# Reading a nanobody interface on a rhodanese domain

The starting design is a nanobody that sits on a mostly helical patch of a rhodanese domain-containing protein from Ferroplasmaceae.

Target sequence: MVYQIIPQELNEMLNNDDAVIIDVREPFEYEYGHIKNSILIPVFDIFNNPDLLKKYENKKIILVCSSGHRSLYAAKFLEENGYKNIFNLYNGIYGWEMQDYEIVND

Starting nanobody: EVQLVESGGGLVQPGGSLRLSCAASGFTDGIIASGWFRQAPGQEREFVAWILSWGDLTYYSDSAKGRFTISRDNAKNTVYLQMNSLKPEDTGVYFCAKLRYDSSTGRFYMSWGQGTQVTVSS

Predicted complex (target, then binder):
Amino acid sequence: MVYQIIPQELNEMLNNDDAVIIDVREPFEYEYGHIKNSILIPVFDIFNNPDLLKKYENKKIILVCSSGHRSLYAAKFLEENGYKNIFNLYNGIYGWEMQDYEIVND
Amino acid sequence: EVQLVESGGGLVQPGGSLRLSCAASGFTDGIIASGWFRQAPGQEREFVAWILSWGDLTYYSDSAKGRFTISRDNAKNTVYLQMNSLKPEDTGVYFCAKLRYDSSTGRFYMSWGQGTQVTVSS
Repeated sequence: MVYQIIPQELNEMLNNDDAVIIDVREPFEYEYGHIKNSILIPVFDIFNNPDLLKKYENKKIILVCSSGHRSLYAAKFLEENGYKNIFNLYNGIYGWEMQDYEIVND
Repeated sequence: EVQLVESGGGLVQPGGSLRLSCAASGFTDGIIASGWFRQAPGQEREFVAWILSWGDLTYYSDSAKGRFTISRDNAKNTVYLQMNSLKPEDTGVYFCAKLRYDSSTGRFYMSWGQGTQVTVSS
């Protein structure tokens, strides 16, 4: 089951060592601004090879994109491929920004 | 039940160009991405390009970046691959692919065309 989470829930998870934030956007989008400590893995890389996230299979995997649409399909795809702890950020990074949470460009 | 028909392949000299087309018919609901893959003799099928069904977001393999352009015409249910600066290593059968999500079963399906041959030879 893919769990939809809101920005407040994700913010509480920041710096949690048992969670990883996967940004499934394209590199140019990530470079322009992203959630602190997120890891860029474009959605199409996941569609081509869902095993890319195997090293994170025992963590909470939180997928994010701009609006939550690309990341929701990525999350559903990963679940079909055996991942258990899959979360999607509802309304994506736009929702995160609307709540005034931090965006970095490093 | 979606049917995919590729066309536009052929024999071309190194440095040349080809435009591949993939026409879709039948049941096309739930398609989230369309793409191109290729297969050289004795090798596994490899990714070339993807395009999302919404917006124009595209994604390319390293070998395709800068030389190939994927696009679509939704009115014609057709996806294109413009291939420029072709090299002998681009030789192979090019397959159209569509990734579909079925919300009633929660399953993903990959549909494939029968392929079109591209040969780059001096």

Residues are numbered sequentially along each chain, without an antibody scheme. All structures and outcomes here are computed predictions, untested by experiment.

In the binder's CDR2 loop, Trp50, Leu52 and Tyr59 gather around target Phe44, while binder Trp54 lies against target His69, Arg70 and Tyr73. Ile32 of CDR1 and Leu99 of CDR3 meet target Phe47. Further along CDR3, Tyr101 and Phe108 cover the target from Tyr73 to Glu80.

Each step alters the reference, the best design so far. Substitutions are always in the binder and come in groups, so individual effects can only be inferred.

## Step 1

Q: What do W54Y, Y101Q and F108M do?

A: The variant is expected to be a much weaker binder, and has no reliable pose. All three original rings rest on the target, so lost aromatic packing is a plausible cause.

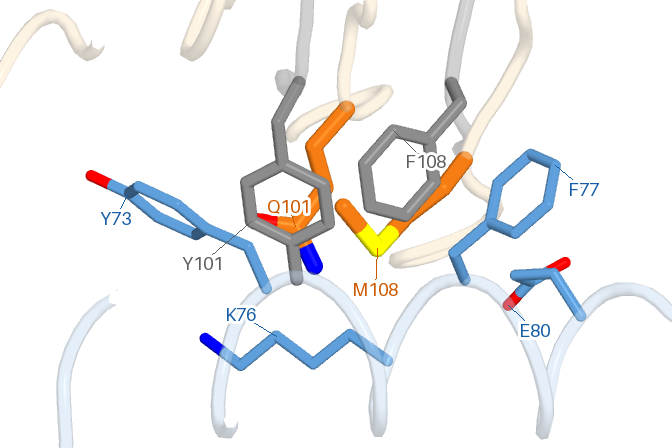
F108M and Y101Q beside target Tyr73, Lys76, Phe77 and Glu80, with old side chains gray, new ones orange and target residues blue. The close-ups each come from a single predicted structure, whose polar contacts are dashed; the text goes by what most predictions agree on, which may be fewer bonds.

## Step 2

Q: How do D29S, W54F and F108L fare?

A: They are far inferior by the score, with no dependable placement. Binder Phe108 normally lies against target Lys76, Phe77 and Glu80, a surface that leucine may cover poorly.

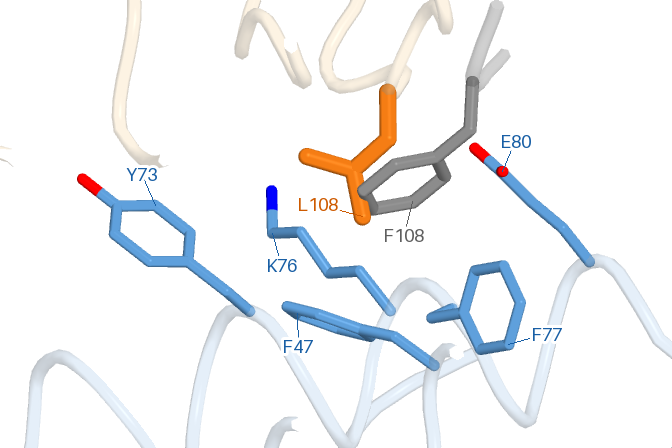
F108L near target Lys76, Phe77 and Glu80.

## Step 3

Q: What about L52A, L57F and Y101T?

A: Much weaker binding is predicted. The pose is uncertain, but alanine probably gives up packing on target Phe44 and Arg70, and threonine on target Tyr73 and Lys76.

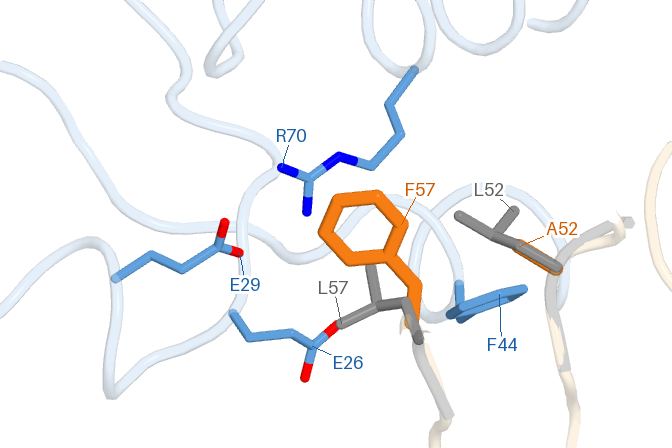
L57F and L52A, overlaid on the reference pose, near target Phe44 and Arg70.

## Step 4

Q: What follows from W54F, R100H and Y101W?

A: The design is far inferior by the score and cannot be placed confidently. Both altered positions touching target Tyr73 stay aromatic, suggesting that ring shape matters, though losing binder Arg100 could also disturb CDR3.

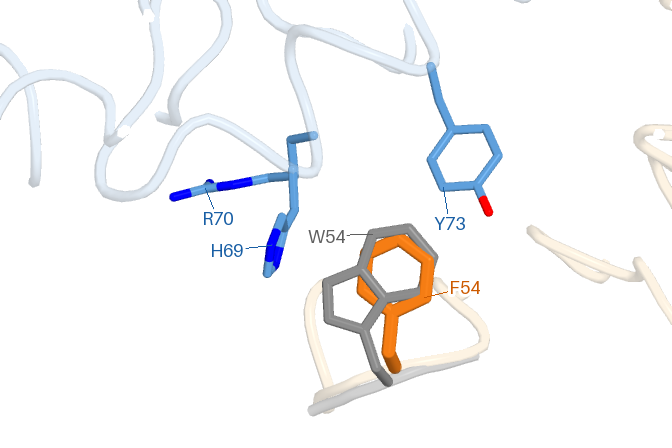
W54F beside target His69, Arg70 and Tyr73.

## Step 5

Q: How do I32Y, L52W and R107M compare?

A: A much weaker binder is expected, and no clear pose emerges. Large rings may crowd the places where binder Ile32 meets target Phe47 and binder Leu52 meets target Phe44.

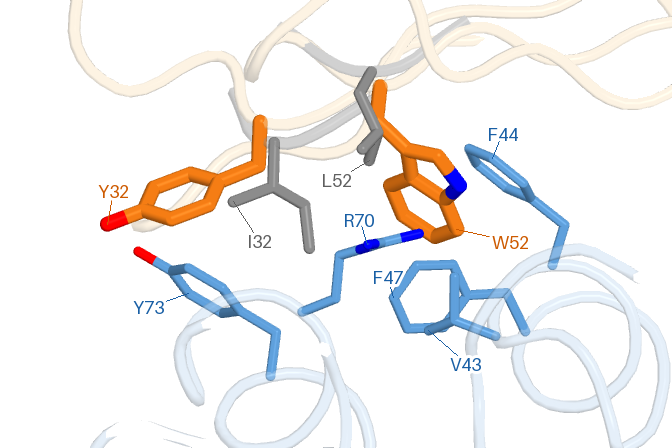
L52W and I32Y, overlaid on the reference pose, near target Phe44, Phe47 and Tyr73.

## Step 6

Q: What happens with T28I, G106S and M110R?

A: This variant is superior by the score and becomes the reference. Where binder Met110 has no steady contact, Arg110 hydrogen-bonds to the backbone of target Phe47. Arginine's reach and donor groups suit that job, making it the likeliest contributor. Binder Ile28 stays off the target, Ser106 grazes target Glu80, and binder Tyr59 loses its packing on target Glu26.

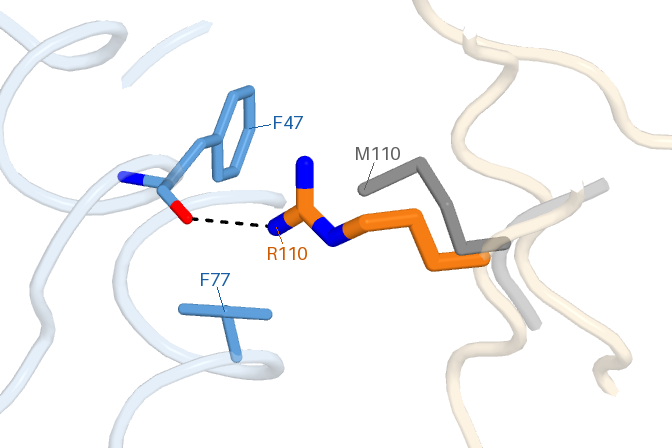
M110R near target Phe47 and Phe77.

## Step 7

Q: What is the effect of I32L, L52E and W54S?

A: Predicted binding is much weaker, and the nanobody sits differently. Binder Glu52 gains a salt bridge to target Arg70 and a hydrogen bond to target Ser66, but approaches the like charge of target Glu29. Binder Leu32 and Ser54 only brush the surface, so the polar gains apparently cannot replace the lost packing.

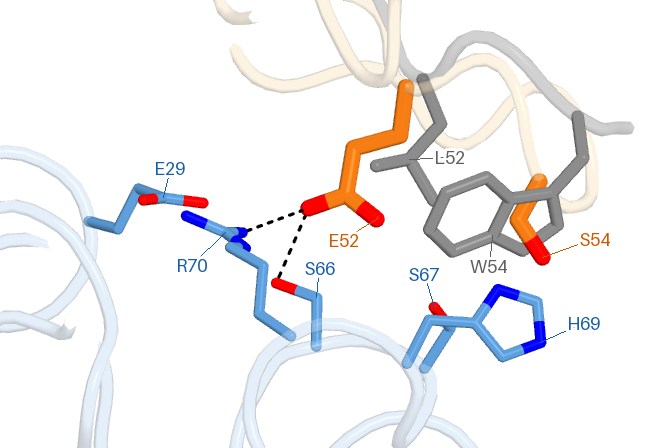
L52E and W54S near target Glu29, Ser66 and Arg70, with the reference overlaid on the variant's pose.

## Step 8

Q: Where do L52W, W54Q and T58Y lead?

A: The result is far inferior by the score, with no trustworthy pose. Tryptophan may be too bulky beside target Phe44, while glutamine removes the ring lying on target His69 and Tyr73.

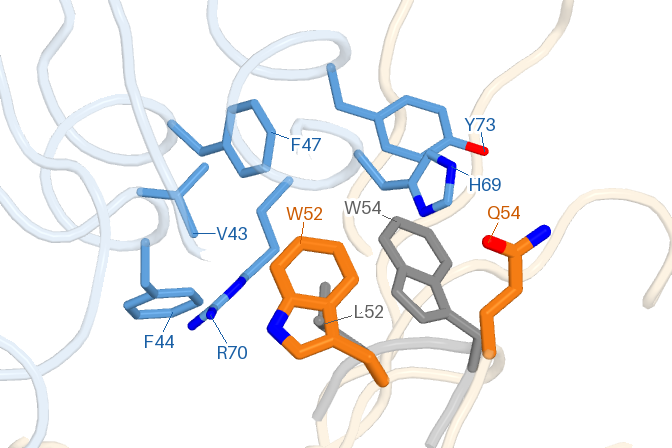
L52W and W54Q near target Phe44, His69, Arg70 and Tyr73.

## Step 9

Q: What do L57F, L99D and R107S do?

A: The variant is about level by the score, and the reference stays. In a different pose, binder Phe57 meets target Tyr94, and binder Asp99 lies on target Phe44, near the like-charged Glu26. The salt bridge from binder Arg107 to target Glu80 is gone. With the pose changed, the tie says little about what the original arrangement tolerates.

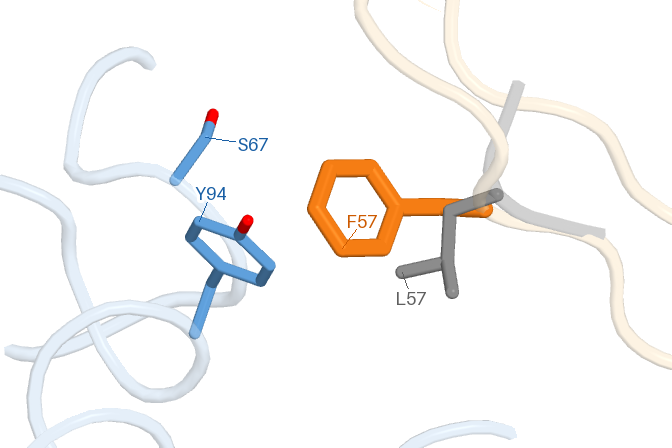
L57F near target Ser67 and Tyr94, with the reference overlaid on the variant's pose.

## Step 10

Q: How do W54V, L57N and L99K fare?

A: This is expected to be a much weaker binder. Its placement is unresolved, but it loses a ring and puts polar groups where leucines cover target Phe44 and Phe47, probably a poor match.

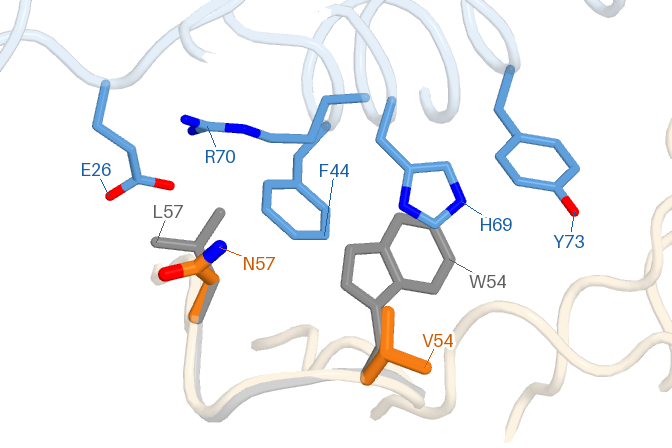
L57N and W54V, overlaid on the reference pose, near target Phe44, His69 and Tyr73.

## Step 11

Q: What comes of W54V, Y101R and R107N?

A: By the score they are far inferior, leaving no convincing pose. Removing both the rings against target Tyr73 and the charge paired with target Glu80 may explain it.

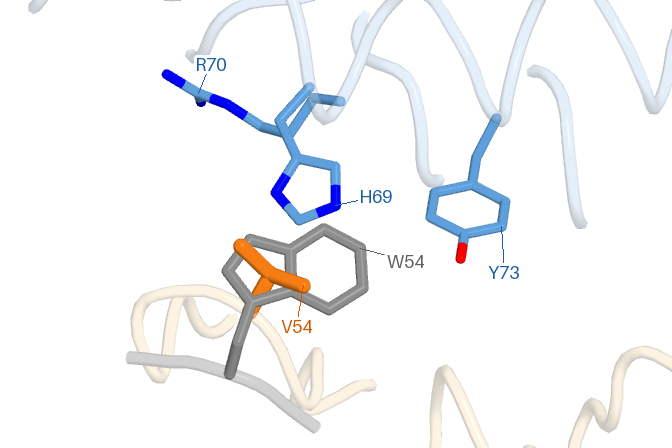
W54V, overlaid on the reference pose, near target His69, Arg70 and Tyr73.

## Step 12

Q: What about L57I, Y59V and Y101T?

A: Binding is predicted to be much weaker, with the pose in doubt. Binder Tyr59 rests on target Pro42 and Phe44 and hydrogen-bonds to Asp45. Valine has neither its reach nor its hydroxyl, and shortening binder Tyr101 may add to the loss.

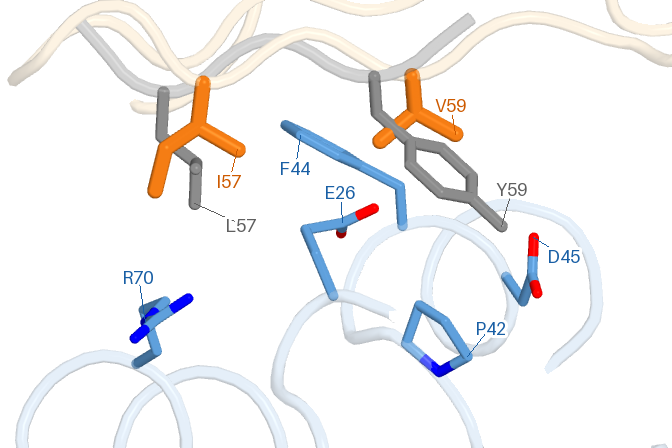
Y59V and L57I near target Pro42, Phe44 and Asp45.

## Step 13

Q: How do S106I, R107K and F108T compare?

A: The combination is far inferior by the score and lacks a reliable pose. Lysine keeps the charge that pairs with target Glu80, so suspicion falls more on losing the ring spanning target Tyr73, Lys76 and Phe77.

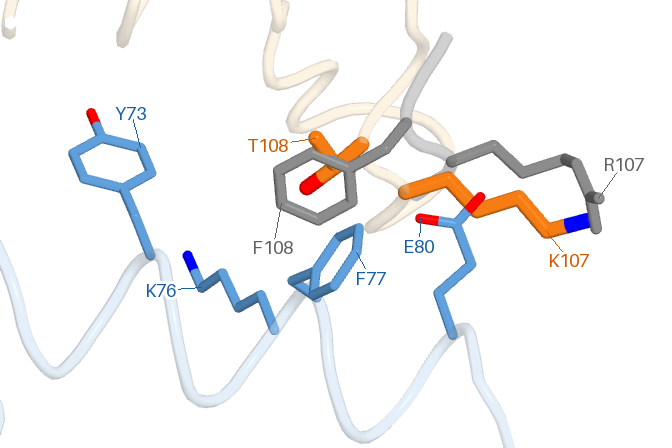
F108T and R107K near target Tyr73, Lys76, Phe77 and Glu80.

## Step 14

Q: What happens with W54F, D56P and L57V?

A: A stronger binder is expected, and it becomes the reference. Binder Phe54 keeps target His69 and Tyr73 and adds Arg70, while binder Tyr59 regains target Glu26. Binder Val57 holds target Glu26 but loses Phe44 and Arg70. Binder Pro56 makes no steady contact, though proline might help by stiffening CDR2.

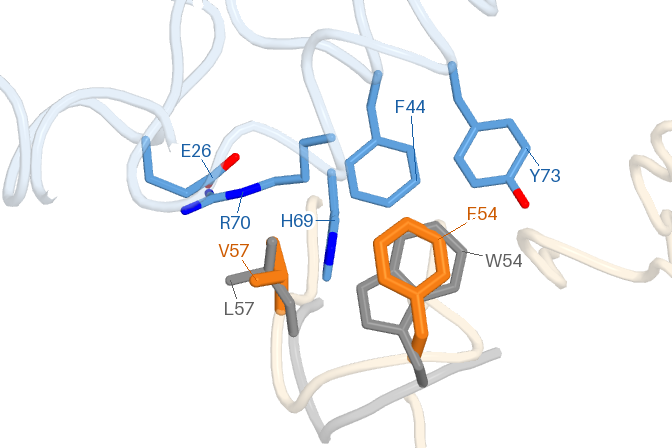
W54F and L57V near target Glu26, His69, Arg70 and Tyr73.

## Step 15

Q: What follows from F54W, G55Q and V57L?

A: The design is superior by the score and takes over as the reference. Binder Trp54 keeps the packing and adds a hydrogen bond to target His69, which a phenylalanine side chain cannot make. Binder Leu57 again reaches target Phe44 and Arg70.

Only binder Gln55 and Pro56 separate this design from that of step 6. Neither steadily touches the target, so their joint benefit may come through loop shape.

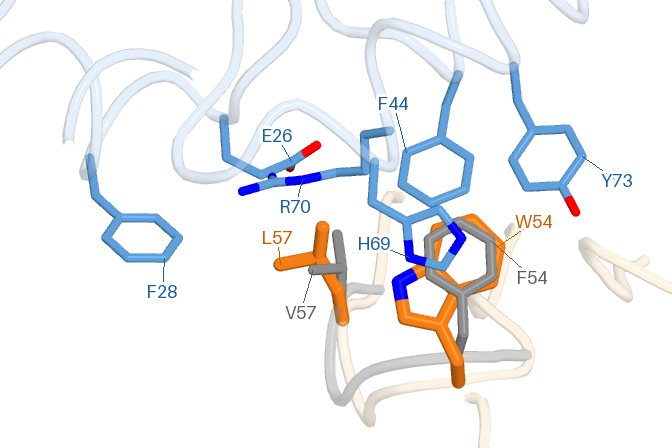
F54W and V57L near target Phe44, His69, Arg70 and Tyr73.

## Step 16

Q: What is the effect of W50V, L57I and R110V?

A: The prediction is a much weaker binder with no settled pose. Valine side chains cannot supply the hydrogen bonds to target Asn48 and the Phe47 backbone, and probably leave target Phe44 less covered.

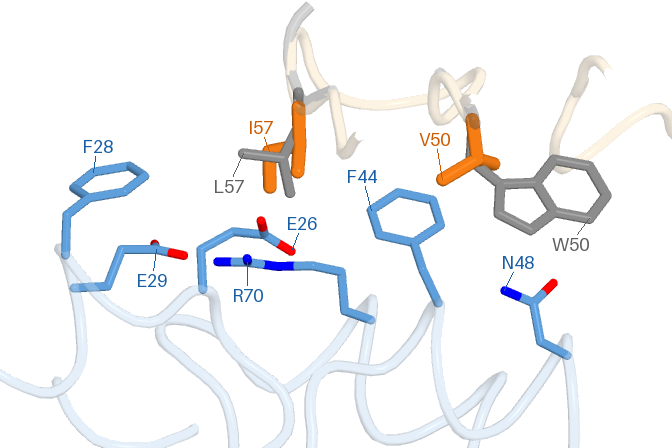
L57I and W50V, overlaid on the reference pose, near target Phe44, Asn48 and Arg70.

## Step 17

Q: Where do W54F, Q55E and S106G lead?

A: The variant is inferior by the score. Binder Phe54 preserves the packing but drops the hydrogen bond to target His69. A new salt bridge from binder Glu55 to target Arg70 apparently fails to compensate, and binder Gly106 only skims target Glu80.

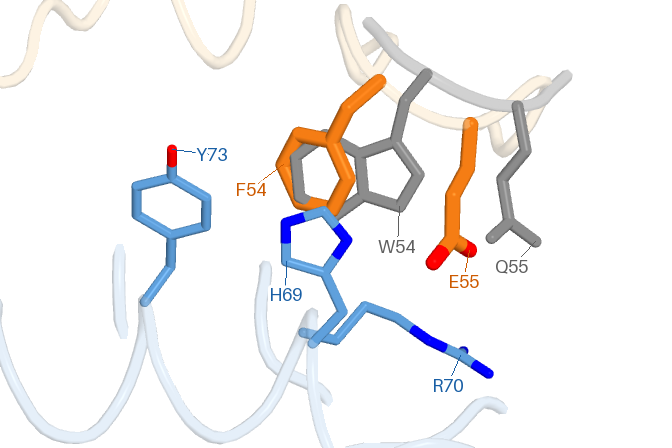
W54F and Q55E beside target His69, Arg70 and Tyr73.

## Step 18

Q: What do W54F, T105S and F108L do?

A: Much weaker binding is expected, and the pose is uncertain. W54F also appears in the milder decline of step 17, which points toward the loss of binder Phe108's broad packing without proving it.

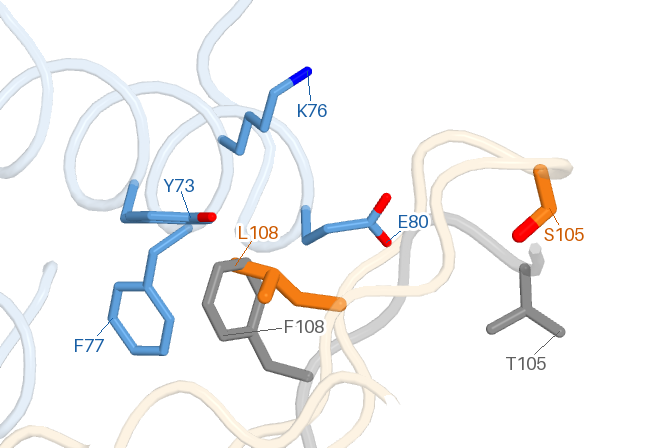
F108L and T105S near target Tyr73, Lys76, Phe77 and Glu80.

## What this target wants

The best design is that of step 15, far superior to the start by the score and with a confidently predicted interface. It carries T28I, G55Q, D56P, G106S and M110R.

Final sequence: EVQLVESGGGLVQPGGSLRLSCAASGFIDGIIASGWFRQAPGQEREFVAWILSWQPLTYYSDSAKGRFTISRDNAKNTVYLQMNSLKPEDTGVYFCAKLRYDSSTSRFYRSWGQGTQVTVSS

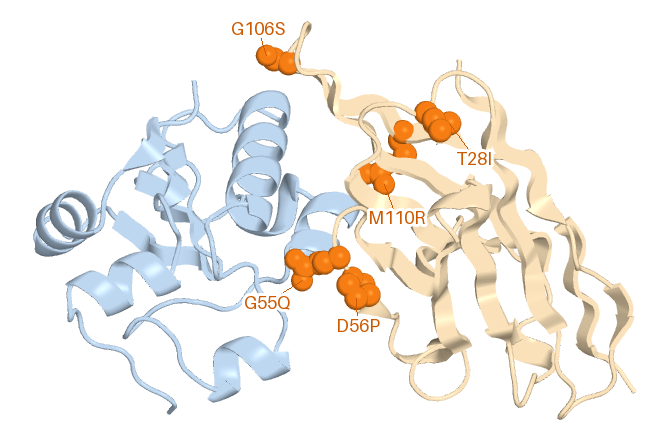
The final complex, with the target pale blue, the binder pale orange and side chains that differ from the start as orange spheres.

The predictions favor broad aromatic cover: binder Trp50 and Tyr59 around target Phe44, and binder Trp54, Tyr101 and Phe108 along the target from His69 to Glu80. Phenylalanine can serve at binder position 54, but tryptophan can also hydrogen-bond to target His69. Between the rings, they favor medium aliphatic side chains at binder Ile32, Leu52, Leu57 and Leu99.

Around that core, the preferred design has binder Arg110 reaching the backbone of target Phe47, with Gln55 and Pro56 in CDR2. The predictions disfavor combinations that resize or charge binder Leu52, remove the ring at position 54, or replace Tyr101 or Phe108. Each such variant is expected to bind much more weakly, although none of these substitutions is tested alone.